The target was a RadC-like JAB domain-containing protein from Paenibacillus: MAIRYADLQVRESESPAYLTDEDTALVQRYILLGIVMLILDHDIRVMGTGSMKLPRLYESLLRGIQDRVLLEQASLRMQFRKTGIKLVEERRQKDGLETFYICRGSRHRCFLLWSYLKAESEQVIKQFYKG

The starting binder was a nanobody (VHH): EVQLLESGGGEVQPGGSLRLSCAASGFTVSGNAMSWYRQAPGKQREWVSHIYPWGETFYAESVKGRFTISRDNAKNTLYLQMSSLRAEDTAVYYCARLIRIGGFGDFVWGQGTLVTVKP

Here is the predicted structure of the unmutated complex.
């Protein structure tokens, strides 16, 4: 498990409730999968307007990946309800994505760099592409 | 409006079999990813089985080899064939449709059907 500078800043005690590593991982995964879906939505639209020779095939492959992502997203929503996590707001910043959430009644903040989100999105897509 | 209606639950002896049905309306079962979940009294709802639009199926380890998810496109119905039932399979079983809400995956649930396996 990689520790991120943004995760440490979220723990800067603006909200005094304790976060577990599992809470932090769930929130980061939620954010990441949302970004992955936006990337796939964009690329499917580009397939419809591009000069690809087999655009329907490529679109179908991307939609299959989306279906796998959607299942994990639905599972995450169930986990959020069980663990008391609720996303409040996202703010796009110069260097990354700032996310505010409530965890078991206390307010917290997560900041993920765009470079991190881009790199991890590729890894997620590769995982679903293979499986 | 009700999109998913489960049926086929009931009482059964250990080792018995039941087939659950989930009648769908307002969408096509074959074009959607569909799941079965179950919830025992006092416990969290847990995943049982899943079928993707292309037909690939997956099962929780606790039911693998005993349960089979399937669908009948002509009847627009999802099924769960349960065999070798055990007391720990007692639960309300829910049909679930995987959809997108607010740009994120989520489930639409049926109302559930009770399966009771007598001790």
């Amino acid at each position: 498990m990689a520790i991120r500078y943004a995760d440490l800043q979220v723990r800067e005690s603006e909200s005094p409730a304790y976060l577990t590593d599992e809470d932090t991982a769930l929130v980061q995964r939620y954010i990441l999968l949302g970004i992955v879906m936006l990337i796939l939505d964009h690329d499917i639209r580009v397939m419809g307007t591009g000069s690809m020779k087999l655009p329907r095939l490529y679109e179908s492959l991307l939609r299959g990946i989306q279906d796998r992502v959607l299942l994990e997203q639905a599972s995450l929503r169930m986990q959020f309800r069980k663990t008391g996590i609720k996303l409040v707001e996202e703010r796009r910043q110069k260097d990354g994505l700032e996310t505010f959430y409530i965890c078991r009644g206390s307010r917290h903040r997560c900041f993920l760099l765009w470079s991190y989100l881009k790199a991890e999105s590729e890894q997620v897509i590769k995982q679903f592409y293979k499986g | 409006e009700v999109q998913l209606l489960e049926s086929g639950g009931g009482e059964v002896q250990p080792g018995g079999s039941l087939r659950l049905s989930c009648a769908a309306s307002g969408f096509t079962v074959s074009g959607n990813a569909m799941s079965w979940y179950r919830q025992a009294p006092g416990k969290q709802r847990e995943w049982v089985s899943h079928i993707y639009p292309w037909g690939e199926t997956f099962y929780a380890e606790s039911v693998k080899g005993r349960f089979t998810i399937s669908r009948d496109n002509a009847k627009n119905t999802l099924y769960l064939q349960m065999s070798s039932l055990r007391a720990e399979d007692t639960a309300v079983y829910y049909c679930a449709r995987l959809i997108r809400i607010g740009g994120f995956g989520d489930f639409v649930w049926g109302q559930g059907t009770l399966v009771t396996v007598k001790p």

The site was mostly helical, with target Leu70, Leu71, Ala74 and Met78 forming a hydrophobic patch between Asp67 and Arg68 at one end and Arg77 and Arg81 at the other. The binder's CDR2 covered the Asp67 end, CDR3 lay across the patch and reached target Tyr30, Met37 and Asp41, and several framework residues gathered around target Met78. Numbering is sequential along each chain and follows no antibody scheme. All structures and binding outcomes here were computed, and none was measured.

The first variant, F104E, was predicted to bind more weakly than its parent, meaning the best design up to that point. Binder Phe104 had rested against target Tyr30, Gly34, Gln73 and Arg77. With glutamate there, the nanobody took a different pose and formed a salt bridge to target Arg63. A carboxylate was probably a poor match for a surface that had held an aromatic ring.

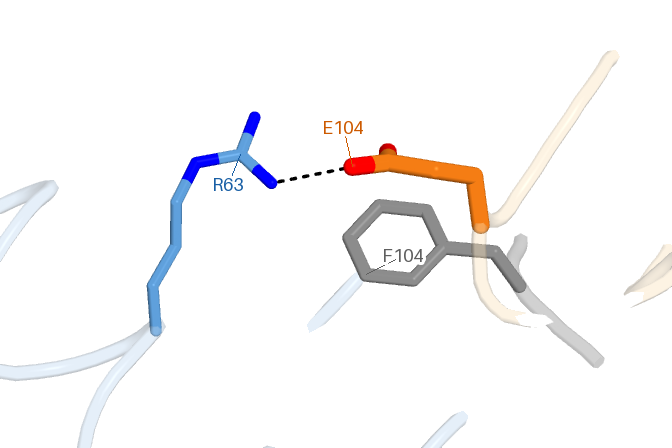
F104E near target Arg63, with the parent laid onto the new pose (old side chain gray, new one orange, target residues blue). Dashes in these pictures mark polar contacts in a single prediction; the description keeps to bonds found in a majority of the models.

F104W scored level with the parent. The tryptophan touched the same four target residues as the phenylalanine, although a backbone hydrogen bond from binder Ile101 to target Arg77 disappeared. There seemed to be room for a larger ring but no net reward for it, and Phe104 stayed.

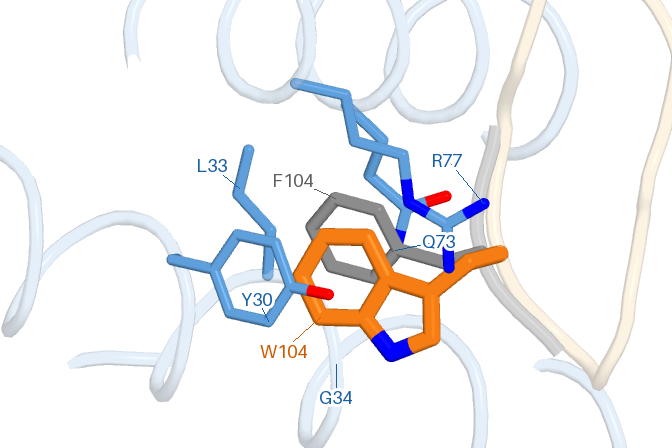
F104W among target Tyr30, Leu33, Gly34, Gln73 and Arg77.

The calculation disfavored F104Q + D106E. In the parent, binder Asp106 formed salt bridges with target Arg77 and Arg81. The variant sat differently, with Gln104 making no lasting contact and Glu106 only grazing target Arg45. Both the ring packing and the charge pairs were gone, so the loss could not be assigned to either substitution alone.

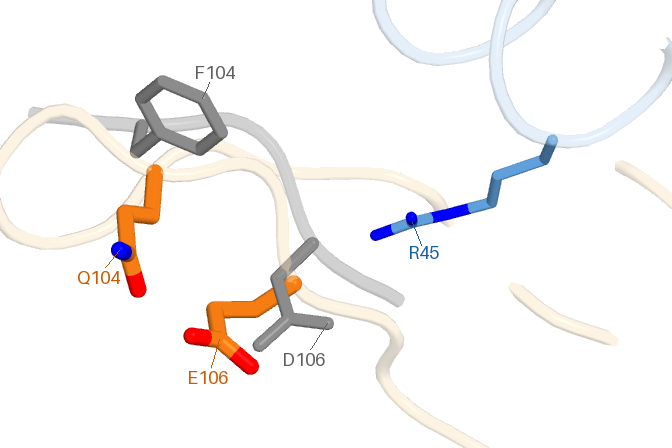
F104Q + D106E near target Arg45, with the parent laid onto the new pose.

With F107Y, predicted binding was essentially unchanged. Binder Phe107 had covered target Leu71, Ala74 and Met78, whereas the tyrosine, in a different pose, hydrogen-bonded to target His42 and leaned on target Arg45. Because the binder moved, the tie was no evidence that the original patch accepted a hydroxyl. The parent was kept.

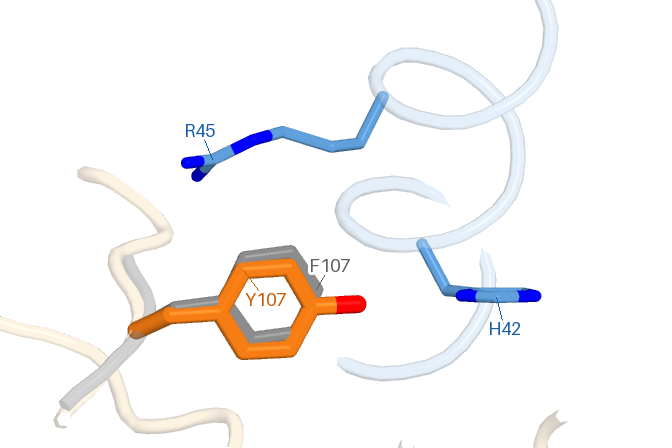
F107Y with target His42 and Arg45, the parent superimposed on the new pose.

F107R scored far below the parent. The model could not place this variant reliably, leaving no new contacts to interpret. The old ones suggested a reason: a charged guanidinium group is costly to bury against nonpolar side chains such as target Leu71, Ala74 and Met78.

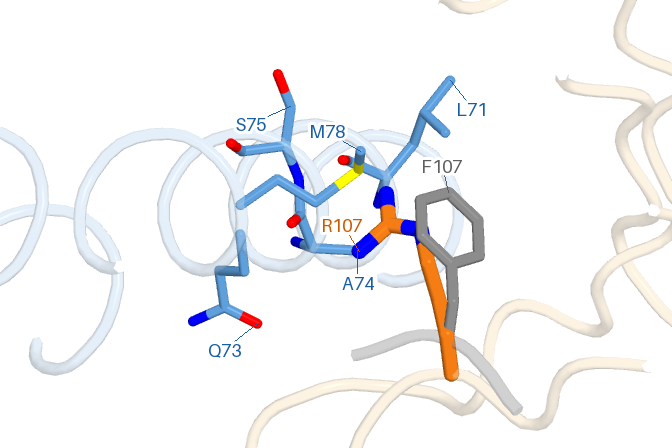
F107R laid onto the parent's pose, near target Leu71, Ala74 and Met78.

F104Q by itself was expected to hurt badly, and it yielded no trustworthy pose. Glutamine is neutral, so the earlier trouble with glutamate was probably about more than charge, since both lack the broad ring that lay against target Tyr30 and Gly34. The contacts did not explain why this substitution fared worse alone than alongside D106E.

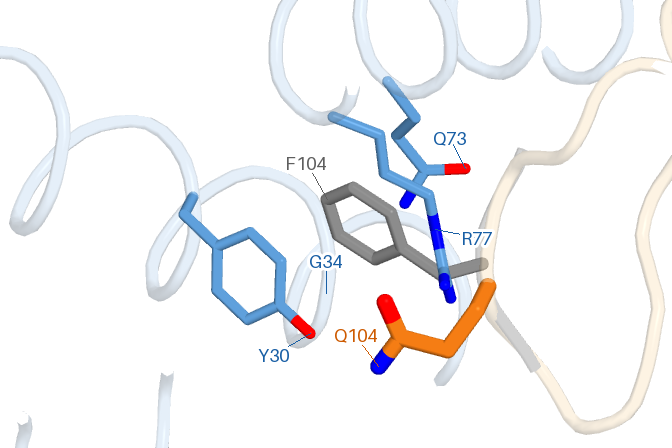
F104Q laid onto the parent's pose, with target Tyr30, Gly34, Gln73 and Arg77.

W54S + G105T was strongly disfavored, and its placement was uncertain. Binder Trp54 had lain over target Gly64, Asp67 and Arg68, a surface that serine is too small to cover. Binder Gly105 had made backbone hydrogen bonds to target Gln73, Ala74 and Arg77, a close approach that a branched threonine might obstruct. Either substitution, or both, could have been responsible.

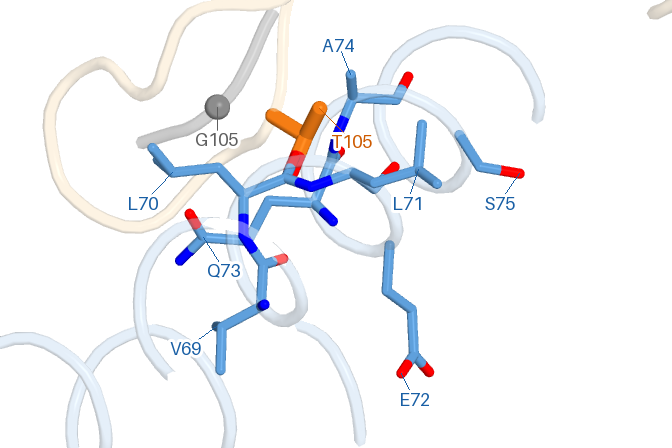
G105T laid onto the parent's pose, beside the target stretch from Val69 to Ser75.

Y52Q was predicted to bind much more weakly. Binder Tyr52 had been in contact with target Asp67 and Arg68, and without it no dependable complex emerged. An aromatic ring offers an arginine a flat, rigid face to lie against, which flexible glutamine presumably could not supply.

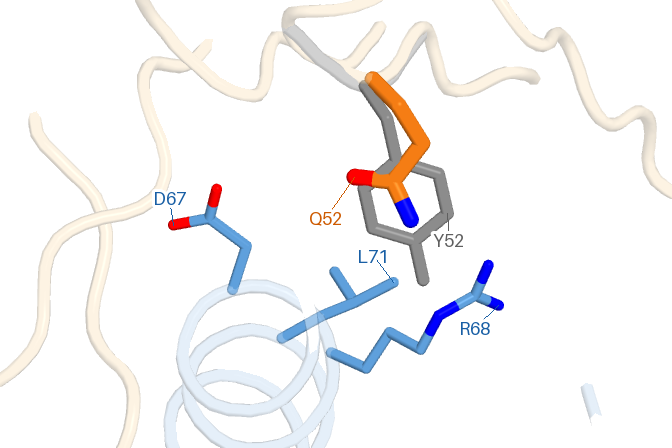
Y52Q laid onto the parent's pose, near target Asp67, Arg68 and Leu71.

A33V scored above the parent. In CDR1, Ala33 had made no consistent contact, while valine reached target Asp67 and Leu71. Its two extra methyl groups likely filled a gap at the edge of the hydrophobic patch. The gain came despite the loss of the backbone hydrogen bond between binder Ile101 and target Arg77, and this variant became the parent.

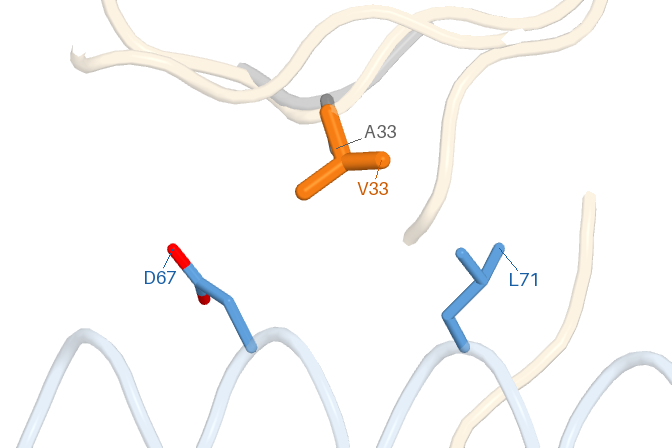
A33V beside target Asp67 and Leu71.

On the Val33 parent, F104Q + D106E was disfavored by the calculation. Binder Phe104 had touched target Tyr30, Gln73 and Arg77, but Gln104 kept only Tyr30, to which it also hydrogen-bonded. Binder Glu106 held the salt bridge to target Arg77 and lost the one to Arg81. One new hydrogen bond apparently did not repay the lost packing and charge pairing.

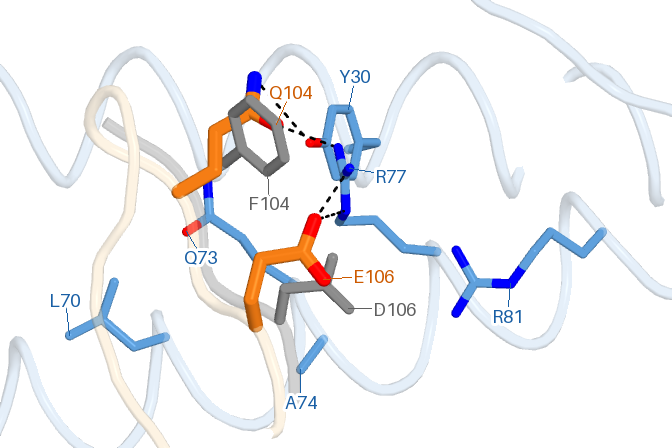
F104Q + D106E with target Tyr30, Gln73, Arg77 and Arg81.

F58E + G103R was predicted to bind much more tightly. Binder Gly103 had only brushed target Met37 and Gln73. Arg103 lay against target Gly34 and Leu38, made a backbone hydrogen bond to Gln73 and formed a salt bridge with Glu90 on a target strand. Arginine suits such a spot because its aliphatic stem can cover nonpolar surface while its tip reaches an acid, although here it also came near the like charge of target Arg92.

At binder position 58, phenylalanine had made no stable contact and glutamate scarcely reached target Arg68, while binder Tyr52 lost its contact with target Asp67. The contacts pointed toward Arg103, but neither substitution was tested alone. Both joined Val33 in the new parent.

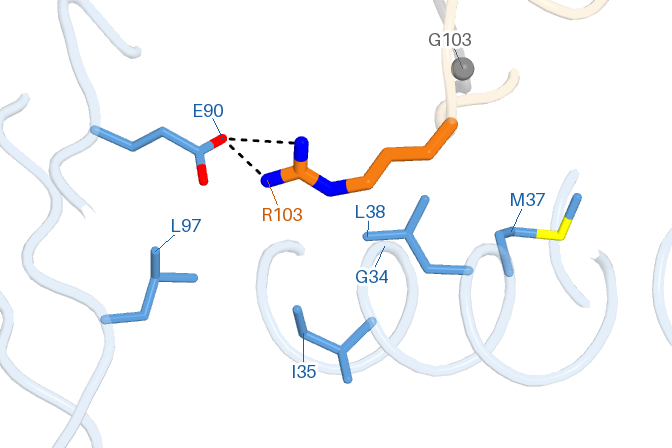
G103R among target Gly34, Ile35, Met37, Leu38 and Glu90.

R103Y + F107M scored far below that parent and gave no reliable pose. Tyrosine could not reproduce the salt bridge from binder Arg103 to target Glu90. Methionine kept position 107 hydrophobic but gave up the flat ring over target Leu71, Ala74 and Met78. Both were plausible costs, and this variant did not separate them.

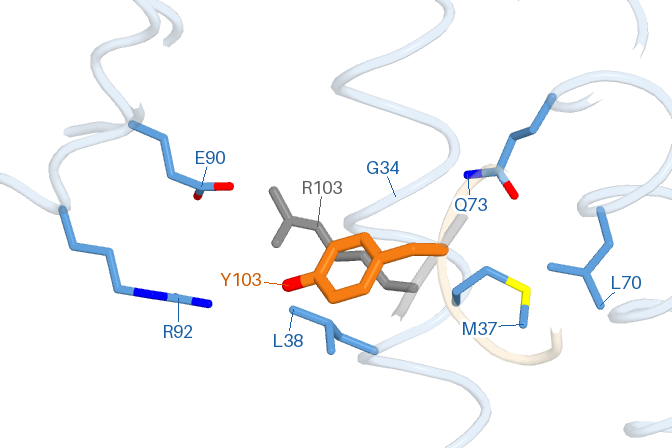
R103Y laid onto the parent's pose, near target Gly34, Leu38, Glu90 and Arg92.

The calculation heavily disfavored R100S. Binder Arg100 had stretched along target Met37 and Leu70 and ended in a salt bridge with Asp41. The variant could not be positioned with confidence, probably because a short, neutral serine provided neither the packing nor the charge.

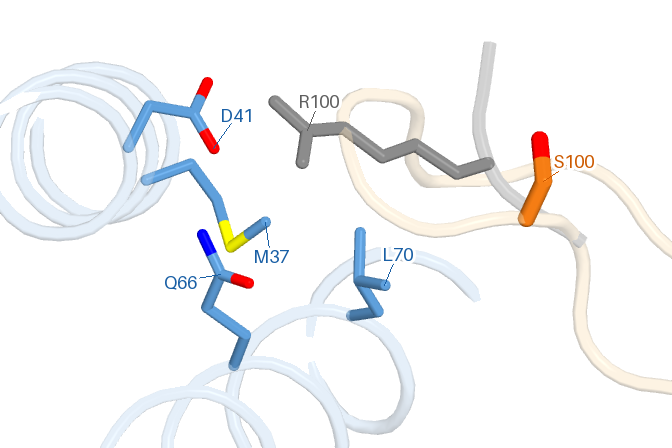
R100S laid onto the parent's pose, with target Met37, Asp41, Gln66 and Leu70.

H50Y + Y52F was expected to hurt a great deal, and no convincing pose was found. In the parent, binder His50 touched target Leu71, and binder Tyr52 touched both Arg68 and Leu71. A larger ring at 50 may have crowded this corner, or the hydroxyl at 52 may have mattered in a way the contacts did not reveal. Keeping both positions aromatic was not enough.

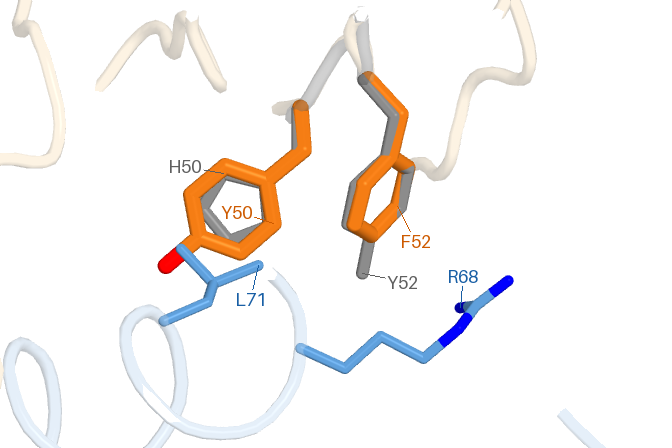
H50Y + Y52F laid onto the parent's pose, beside target Arg68 and Leu71.

D106E alone made no appreciable difference to predicted binding. The glutamate still lay against target Arg77, but both of the aspartate's salt bridges, to target Arg77 and Arg81, were missing. Those pairs may have added little, as often happens when water competes for the charges. This also suggested that F104Q drove the losses in the earlier double substitutions, though their parents differed. Asp106 was retained.

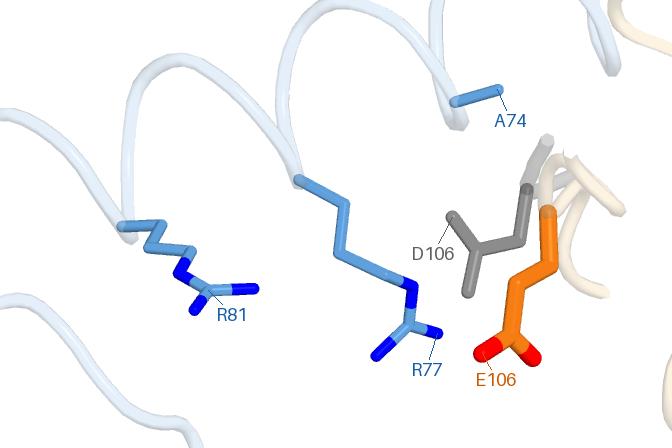
D106E with target Ala74, Arg77 and Arg81.

V33A + E58D scored about the same as the parent. Alanine gave up the valine's contacts with target Asp67 and Leu71, Asp58 made no persistent contact, and binder Pro53 came to rest against target Asp67. Given the earlier gain from valine, Pro53 may have compensated, or position 33 may have mattered less in this background. The paired change left that open, and the parent stood.

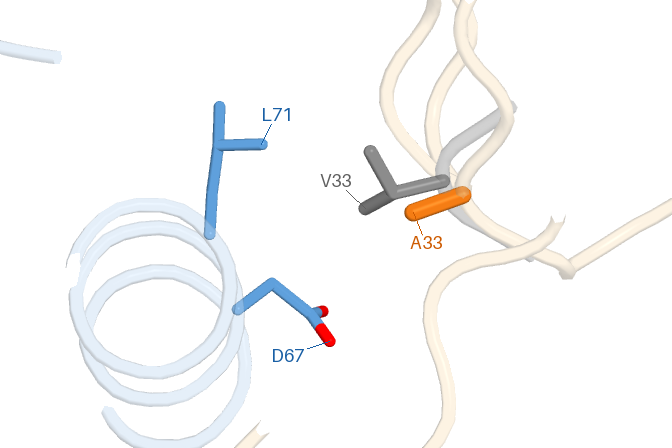
V33A beside target Asp67 and Leu71.

R100K was predicted to bind far more weakly, with no well-defined pose. Lysine kept the positive charge, so charge alone did not appear sufficient. Taken with the serine result, this suggested that arginine's longer reach and flat, multiply hydrogen-bonding tip were needed to engage target Asp41 while covering Met37 and Leu70.

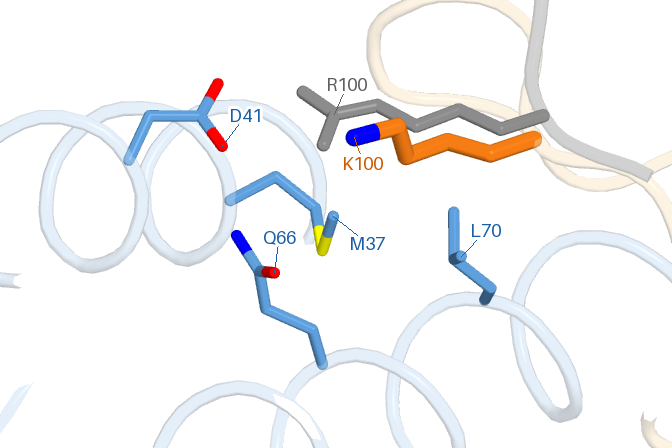
R100K laid onto the parent's pose, with target Met37, Asp41, Gln66 and Leu70.

The best design overall carried A33V + F58E + G103R. It had a confidently modelled interface and was predicted to bind much more tightly than the start. Its sequence was: EVQLLESGGGEVQPGGSLRLSCAASGFTVSGNVMSWYRQAPGKQREWVSHIYPWGETEYAESVKGRFTISRDNAKNTLYLQMSSLRAEDTAVYYCARLIRIGRFGDFVWGQGTLVTVKP

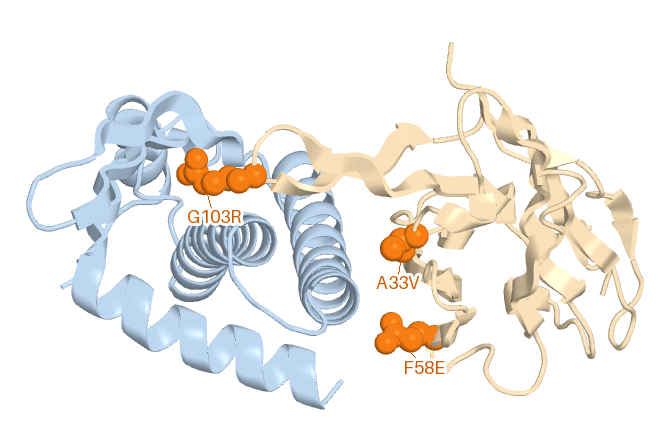
The whole final complex, with the target pale blue, the binder pale orange and side chains that differ from the start as orange spheres.

For this target, the predictions favored a CDR3 combining aromatic rings with arginines. Binder position 104 called for a ring, phenylalanine or tryptophan, against target Tyr30 and Gly34. Binder Phe107 suited the patch of target Leu71, Ala74 and Met78, and tyrosine matched it only in another pose. Binder Arg100 paired with target Asp41, and Arg103, introduced together with Glu58, extended the interface to target Leu38 and Glu90. Valine at binder position 33 was a useful addition in one background, while position 106 accepted either acid.

The calculations argued against glutamate or glutamine at 104, arginine at 107, glutamine at 52, and serine or even lysine at 100. They also supported keeping binder His50, Trp54 and Gly105, with less certainty because each was changed only as part of a pair. In general, they favored keeping rings on the target's helical face and pairing its acids with side chains that also packed along the way.